Interviewer: Let's start with the two sequences. The target is a phage tail protein from bacteria, possibly one domain of it.
Target: MSVINRATAHYAAQERLIISVPEWGDESGPLMVHVFPMTMAEVNLMQKIASKKASNIEQAANIIVVKAKDESGKRIFSINDRDKLMQEADYRVVSRIAEKIEEHFFGDLDTHKGNSDATPSDATS
The binder is a nanobody, numbered sequentially along the chain shown.
Starting design: EVQLVESGGGLVQAGDSLRLSCTASGRIDFSYIAAWFRQAPGKEREFVSVISLLLGSTDYADSVRGRFSISADSAKNTVYLQMNSLKPEDTAVYYCAVVRRFLLKGASREGLYDHWGQGTQVTVSS

In silico complex, binder last:
């Protein structure tokens, strides 16, 4: 097996995140958003569509249109849907999805804050 | 494992420009946001500016907006702060800081960041 095949196999074996989005569901149930590991193509795409002065909602929308996938690994939104997400979607839902994606990659922000104060318990013996 | 070294500080006159650099010893790639903070004598450390290395978005404290500009050069593993139209009030030790994130939500909070540089002194005389 070639090295490139081992690289893509390693990628395919990694755990995906699944986010339930009832607000955007249909009669079949909630929308299920699948999030795969980041590829370099996705990094490049995000950087192409990004704006230096993007608001938090624009930043969240950019992450969603690139990273939100269906079960088969196909993007749920086109890049053109970004403007509708910014203008016509509930910001609480958009933000929640973007934050869950970020937590998946980097862990909870509060966990990072809390580790500076850890003190071993004293042993009285 | 990430160590940050600031450079470019010094003594300048009001109205001058200065460019600070923050170079990382470990990789800081697209998965980081990078920020500048500053601390004047007798004051609390305050937020200056932040950049998302993935998204390219930036934010600034109101006191520096329009005068300061943050940028990054991933090839050099370096983040810059261009400071124009410097005022005596800009006198401080400037620190760079990084954390793994995409978004700038909460980025003005110093407690967000888990890697800090040692700081570089900027002194602006009148």
């Amino acid at each position: 097996m070639s090295v490139i095949n081992r690289a893509t196999a390693h990628y395919a074996a990694q755990e995906r995140l699944i986010i339930s989005v009832p607000e955007w569901g249909d009669e079949s149930g909630p929308l299920m958003v699948h999030v795969f590991p980041m590829t370099m193509a996705e990094v490049n795409l995000m950087q192409k569509i990004a704006s230096k002065k993007a608001s938090n909602i624009e930043q969240a929308a950019n992450i969603i249109v690139v990273k939100a996938k269906d079960e088969s690994g196909k993007r749920i939104f086109s890049i053109n849907d970004r403007d509708k997400l910014m203008q016509e979607a509930d910001y609480r839902v958009v933000s929640r999805i973007a934050e869950k994606i970020e937590e998946h990659f980097f862990g909870d922000l509060d966990t990072h804050k809390g580790n500076s104060d850890a003190t071993p318990s004293d042993a009285t013996s | 494992e990430v160590q940050l070294v600031e450079s470019g500080g010094g003594l300048v006159q009001a109205g001058d420009s200065l460019r600070l650099s923050c170079t990382a010893s470990g990789r800081i790639d697209f998965s980081y946001i990078a920020a500048w903070f500053r601390q004047a004598p007798g004051k609390e450390r305050e937020f200056v500016s932040v950049i998302s290395l993935l998204l390219g978005s930036t934010d600034y404290a109101d006191s520096v907006r329009g005068r300061f500009s943050i940028s990054a050069d991933s090839a050099k593993n370096t983040v810059y702060l261009q400071m124009n139209s410097l005022k005596p009030e800009d006198t401080a030790v400037y620190y760079c800081a990084v954390v793994r994130r995409f978004l700038l939500k909460g980025a003005s909070r110093e407690g967000l960041y888990d890697h800090w540089g040692q700081g570089t002194q900027v002194t602006v005389s009148s």
Where do they meet?

Designer: Mostly on target helices, plus the loop around A50 to A54. In the starting model, the binder's CDR1 places F30 against the target's M38 and V43. CDR2 lays L54 on V43 and M46, and L55 on Q59 and I63. CDR3 reaches F105 and F106 with F102, and the acidic E99 and E102 with K105 and R101. All of this is computed: each effect comes from a structure prediction model's interface score, and no experiment has confirmed any of them.

Interviewer: The first variant is R100F, in CDR3. How does it fare?

Designer: It is predicted to be very harmful, so the starting design remains the best design so far. R100 lies against the target's F106, but with F100 the model finds no pose it trusts. Phenylalanine is aromatic yet uncharged, so the lost positive charge may be what matters.

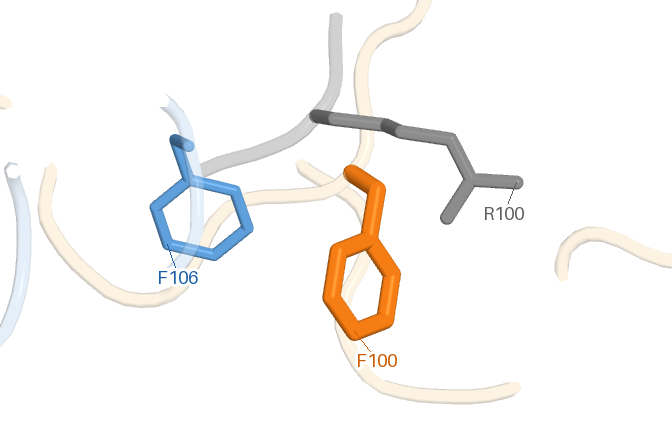
Close-up of R100F beside the target's F106, with the old side chain in gray, the new one in orange and the target in blue. Each close-up shows one of several predicted models, with close polar atoms joined by dashes; the description keeps to bonds found in a majority of the models.

Interviewer: Next, L54F/G111H, one mutation in CDR2 and one in CDR3.

Designer: Very harmful, by prediction, and not carried forward. L54 nestles against V43 and M46 on the target, while G111 only grazes K113. Neither contact survives in a reliable pose. Phenylalanine may be too bulky for leucine's place, but the pair can't show which mutation does the damage.

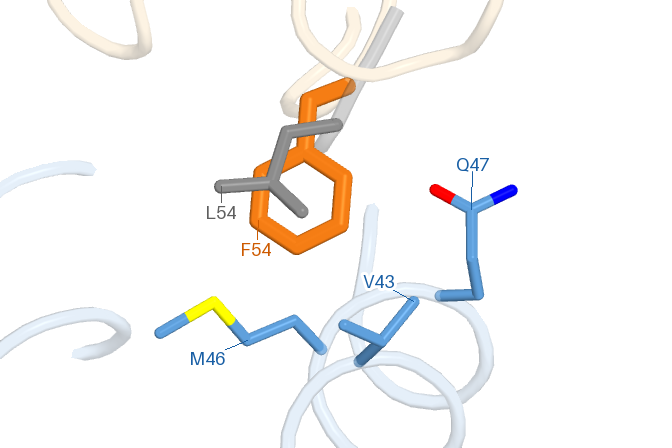
Close-up of L54F with the target's V43, M46 and Q47.

Interviewer: And G111L by itself?

Designer: That one is predicted to be harmless, with no real gain, so the best design so far stays as it is. The binder settles into a different pose, where L111 lightly touches the target's S116 instead of K113. Both contacts are slight, which probably explains why the added bulk matters little.

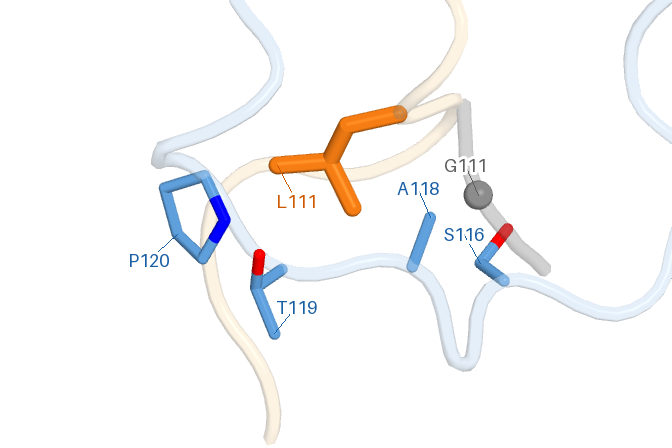
Close-up of G111L with the old binder laid onto the new pose, showing the target's S116, A118, T119 and P120.

Interviewer: What about R100I?

Designer: The model expects it to be very harmful, and R100 is kept. Again the contact with the target's F106 gives way to an unreliable pose. Isoleucine is greasy but not aromatic, and it shares with phenylalanine the lack of a charge, which fits the idea that arginine's charge counts here.

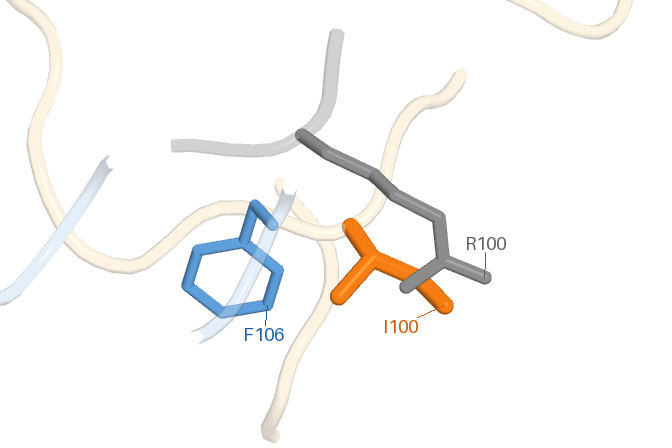
Close-up of R100I beside the target's F106.

Interviewer: Now R100I/L103V, both in CDR3.

Designer: Very harmful again, at least in the prediction, and set aside. L103 rests on the target's Q59, I63 and E102, and its backbone hydrogen-bonds to E102; the variant has no dependable pose in which to compare them. Since R100I is as damaging alone, this says little about L103V.

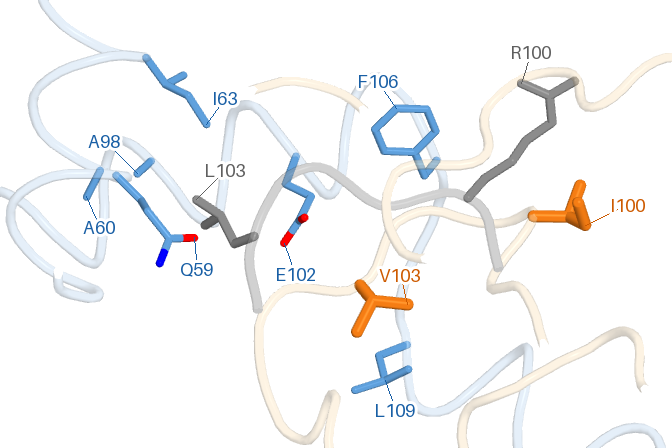
Close-up of R100I and L103V laid onto the earlier design's pose, with the target's Q59, A60, I63, A98, E102, F106 and L109.

Interviewer: Back to CDR2, with S57A.

Designer: This variant is predicted to be helpful, and it becomes the best design so far. A57 keeps the serine's contact with the target's Q59, and the binder's L104 now leans on Q59 too. The serine hydroxyl has no listed hydrogen bond to the target, so losing that polar group may cost little.

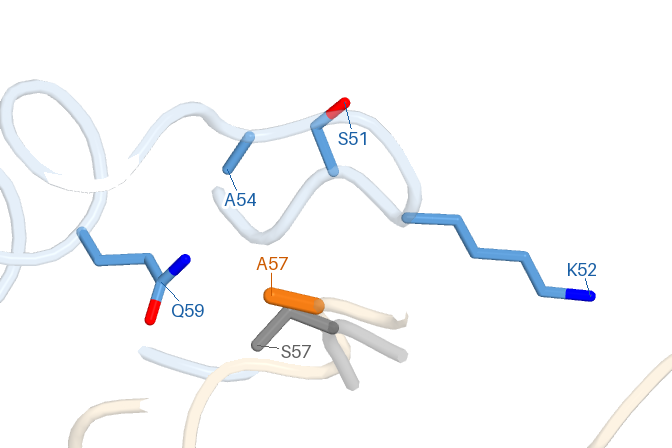
Close-up of S57A with the target's S51, K52, A54 and Q59.

Interviewer: With A57 in place, how does G56L/L103D do?

Designer: Very harmful, the model suggests, so neither mutation is kept. G56 brushes the target's A50, S51 and K52, whereas L103 is well packed on Q59, I63, A98 and E102. No trustworthy pose remains. A negative charge beside E102 is a plausible culprit, though the two mutations aren't separated.

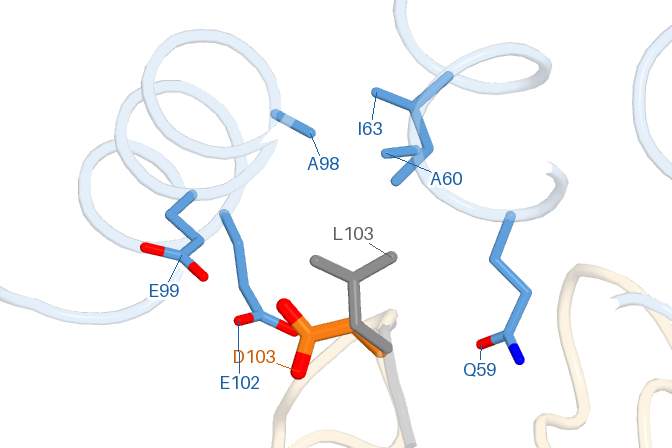
Close-up of L103D laid onto the earlier design's pose, with the target's Q59, A60, I63, A98, E99 and E102.

Interviewer: S108G, further along CDR3?

Designer: The prediction calls it helpful, and G108 joins A57 in the best design so far. S108 has no steady contact with the target; G108 gains only a faint touch on S125 as the pose shifts. Glycine's small size may ease that shift, but the contacts don't really explain the gain.

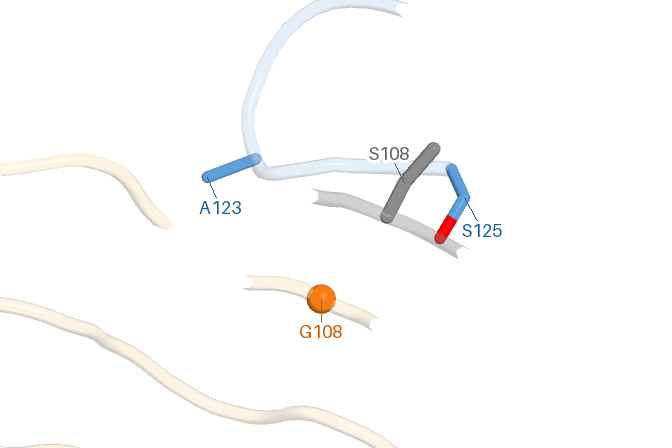
Close-up of S108G with the target's A123 and S125.

Interviewer: Then F30S/L112K, in CDR1 and CDR3.

Designer: Its predicted effect is very harmful, and the best design so far is unchanged. F30 packs on the target's M38 and V43, but S30 only skims V43 and Q47. L112 packs on the target's L109, and K112 merely grazes it. The binder's R101 gains a hydrogen bond to the backbone of the target's G107, which evidently doesn't compensate. Both mutations swap a greasy side chain for a polar one, a likely shared problem.

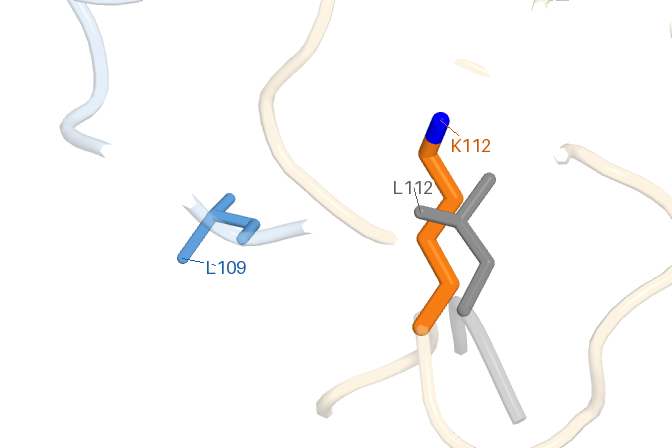
Close-up of L112K beside the target's L109.

Interviewer: S31T/G108P?

Designer: Very harmful, according to the model, and dropped. T31 still packs on the target's F106, as S31 does. P108 loses the light touch on S125, and the binder's L103 no longer packs on A98. Proline's rigidity may disturb the loop, but the pair leaves that unproven.

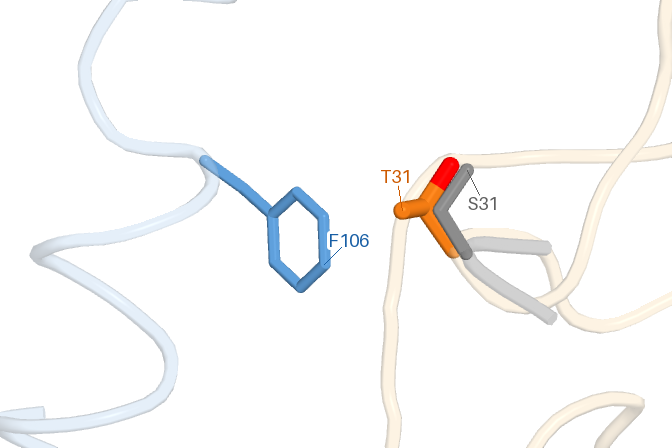
Close-up of S31T beside the target's F106.

Interviewer: What does R109M do?

Designer: It is expected to be very harmful, so R109 stays. In the best design so far, that arginine forms salt bridges with the target's D110 and D117. M109 has no steady contact, and the pose changes. Methionine can't replace the positive charge facing those acids, which probably accounts for much of the loss.

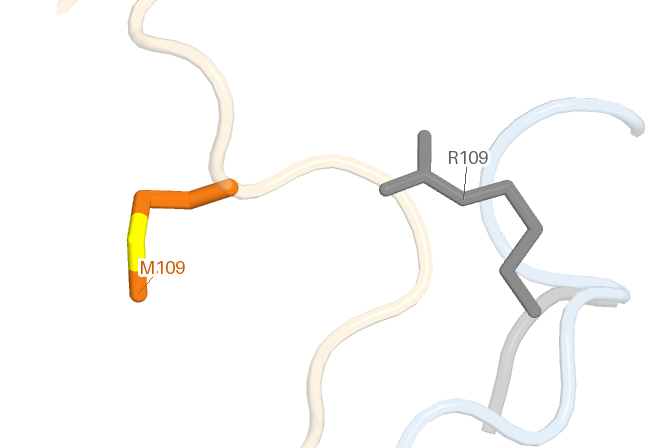
Close-up of R109M with the old binder laid onto the new pose; no target residue is close enough to be drawn.

Interviewer: And F30W/G56L, pairing CDR1 with CDR2?

Designer: Helpful, in the model's estimate, and both mutations enter the best design so far. W30 keeps the contacts with the target's M38 and V43, while L56 packs on Q47 and A50, where G56 only brushes the loop. The binder's F102 also gains E102. More greasy surface at both positions may help, but the credit can't be divided.

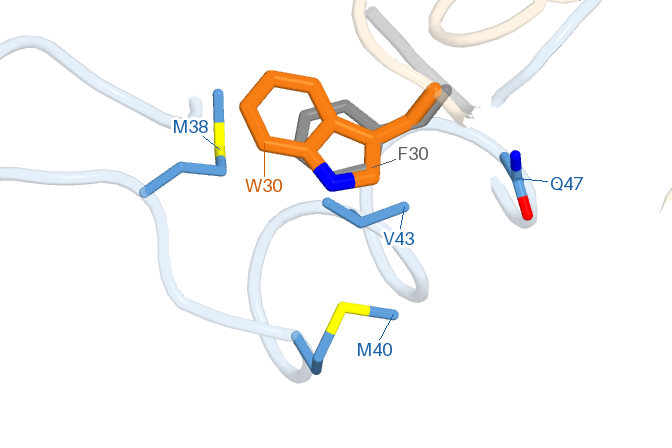
Close-up of F30W with the target's M38, M40, V43 and Q47.

Interviewer: Now R101G, in CDR3.

Designer: Harmless, the prediction says, but no better, so R101 remains. R101 packs on the target's E102; G101 only skims E102, F106 and L109. As the pose shifts, W30 gains F106 and F102 gains I101, while F102 loses M38 and L103 loses I63. These gains and losses may roughly cancel.

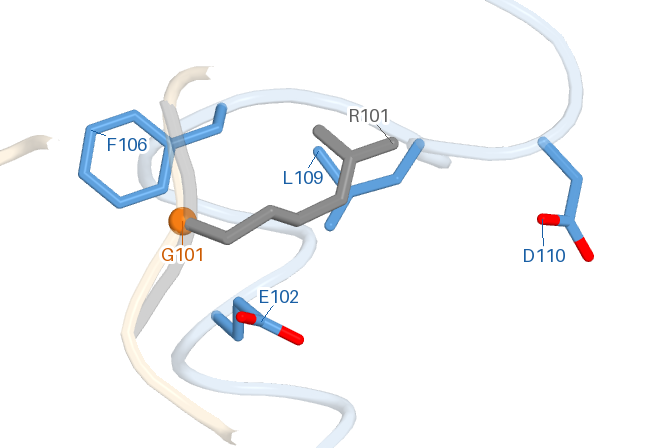
Close-up of R101G with the target's E102, F106, L109 and D110.

Interviewer: S31T/G108D?

Designer: The predicted effect is nil: a harmless pair, not carried forward. T31 has a weaker hold on the target's F106 than S31 does, and D108 gives up a faint touch on P120. Both are small losses, so the interface probably leans little on either contact.

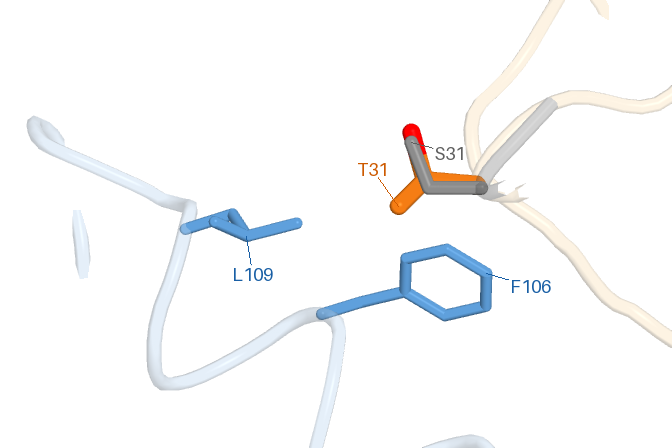
Close-up of S31T with the target's F106 and L109.

Interviewer: What about L53V/L103V?

Designer: Harmful, if the prediction holds, and left out. V53 keeps its backbone hydrogen bond to the target's Q47, and V103 keeps its own to E102. But V103 packs only on Q59, losing I63, A98, E99 and E102 as packing partners. The binder's L55 gains M46, apparently too little to make up for it. Valine's smaller side chain may be too short here, though the two mutations are tested together.

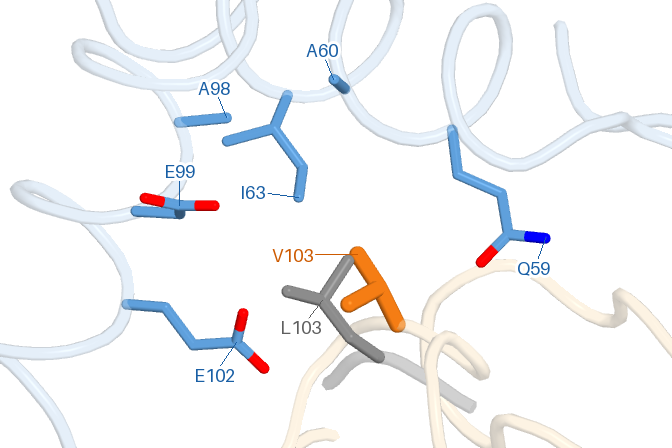
Close-up of L103V with the target's Q59, A60, I63, A98, E99 and E102.

Interviewer: D59P/R109E?

Designer: Also predicted to be harmful, so the best design so far holds. D59 lightly touches the target's S121 and T124, and R109 now packs on T119; P59 and E109 have no steady contacts. Reversing the charge at 109 may suit this acidic neighborhood poorly, but D59P could contribute.

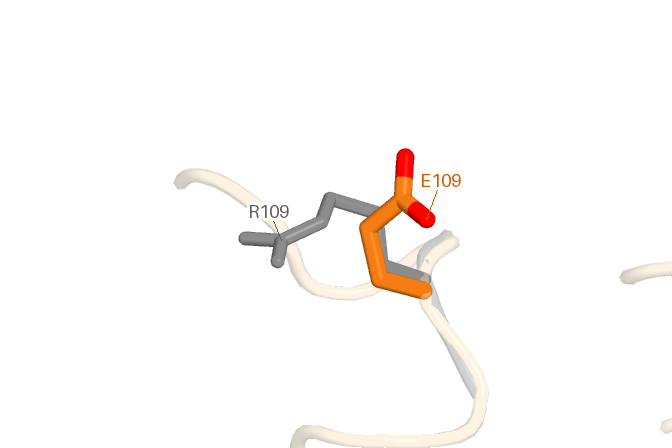
Close-up of R109E with the old binder laid onto the new pose; no target residue is close enough to be drawn.

Interviewer: L55T, in CDR2?

Designer: Harmful, by the model's reckoning, and rejected. T55 still packs on the target's Q59 and I63, and even adds a hydrogen bond to Q59. Elsewhere, though, L103 loses E99, and L104 loses both its packing and its backbone hydrogen bond to Q59. A smaller, more polar side chain probably fills this greasy spot less well.

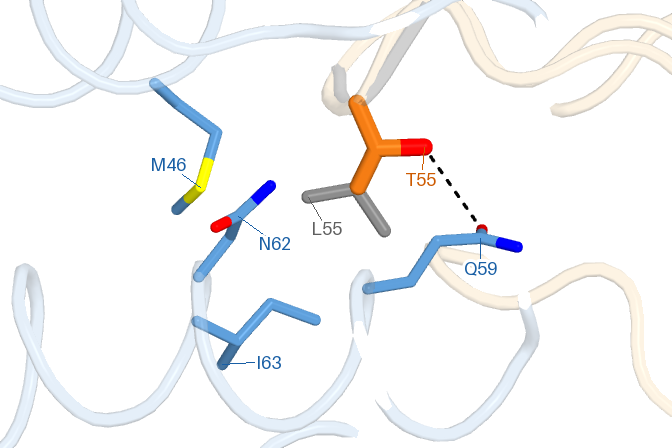
Close-up of L55T with the target's M46, Q59, N62 and I63.

Interviewer: And L53A?

Designer: The model rates it harmful, so L53 stays. The backbone hydrogen bond to the target's Q47 is intact, so the listed contacts don't explain the loss. Alanine's smaller greasy surface is one possible reason.

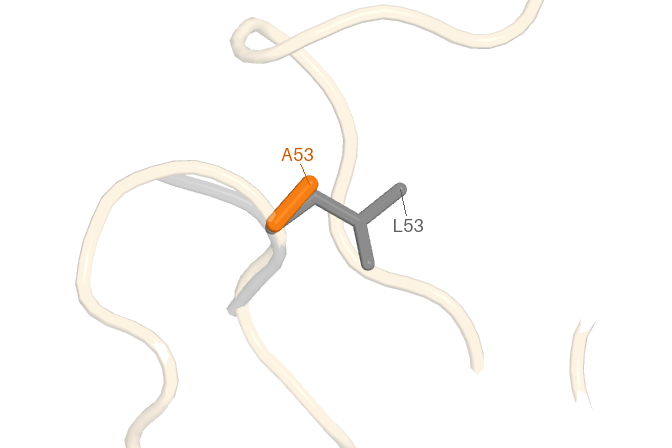
Close-up of L53A; no target residue is close enough to be drawn.

Interviewer: Which design comes out on top, then?

Designer: The one carrying S57A, S108G, F30W and G56L, which is predicted to be far better than the start, with a confident modelled interface.
Final design: EVQLVESGGGLVQAGDSLRLSCTASGRIDWSYIAAWFRQAPGKEREFVSVISLLLLATDYADSVRGRFSISADSAKNTVYLQMNSLKPEDTAVYYCAVVRRFLLKGAGREGLYDHWGQGTQVTVSS

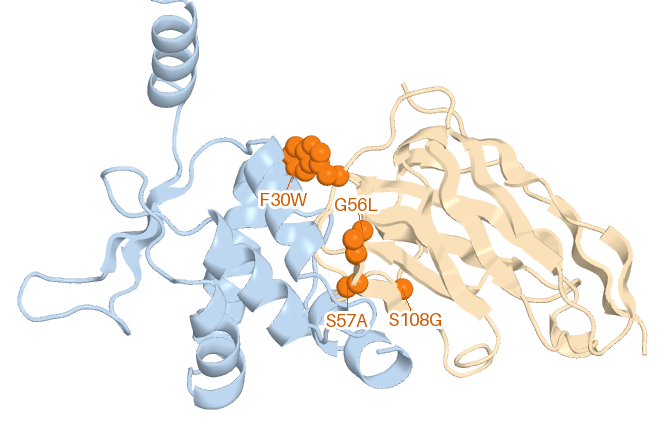
The whole final complex, with the target in pale blue, the binder in pale orange and the side chains that differ from the start as orange spheres.

Interviewer: So what does this target want from a binder?

Designer: The predictions favor a greasy CDR2 and CDR3 core. Leucine is best kept at 53 and 55, where single mutations to alanine and threonine are harmful. It also looks right at 54 and 103, though changes there are tested only in pairs. Position 30 seems to want a large aromatic beside M38 and V43, and serine looks risky; both results come from pairs.

At 57, small alanine suits the contact with Q59. Leucine at 56 is promising but uncertain: it appears in one helpful pair and one very harmful one. Glycine is favored at 108, with proline a suspect.

Charge matters by position. Keep arginine at 100, where both uncharged replacements are very harmful, and at 109, near D110 and D117. At 101 it seems dispensable. K105 forms a modelled salt bridge with E99 and is never varied, so keeping it is the cautious choice. Above all, avoid trimming the leucines, removing the positive charge at 100 or 109, or placing negative charge near E99 and E102.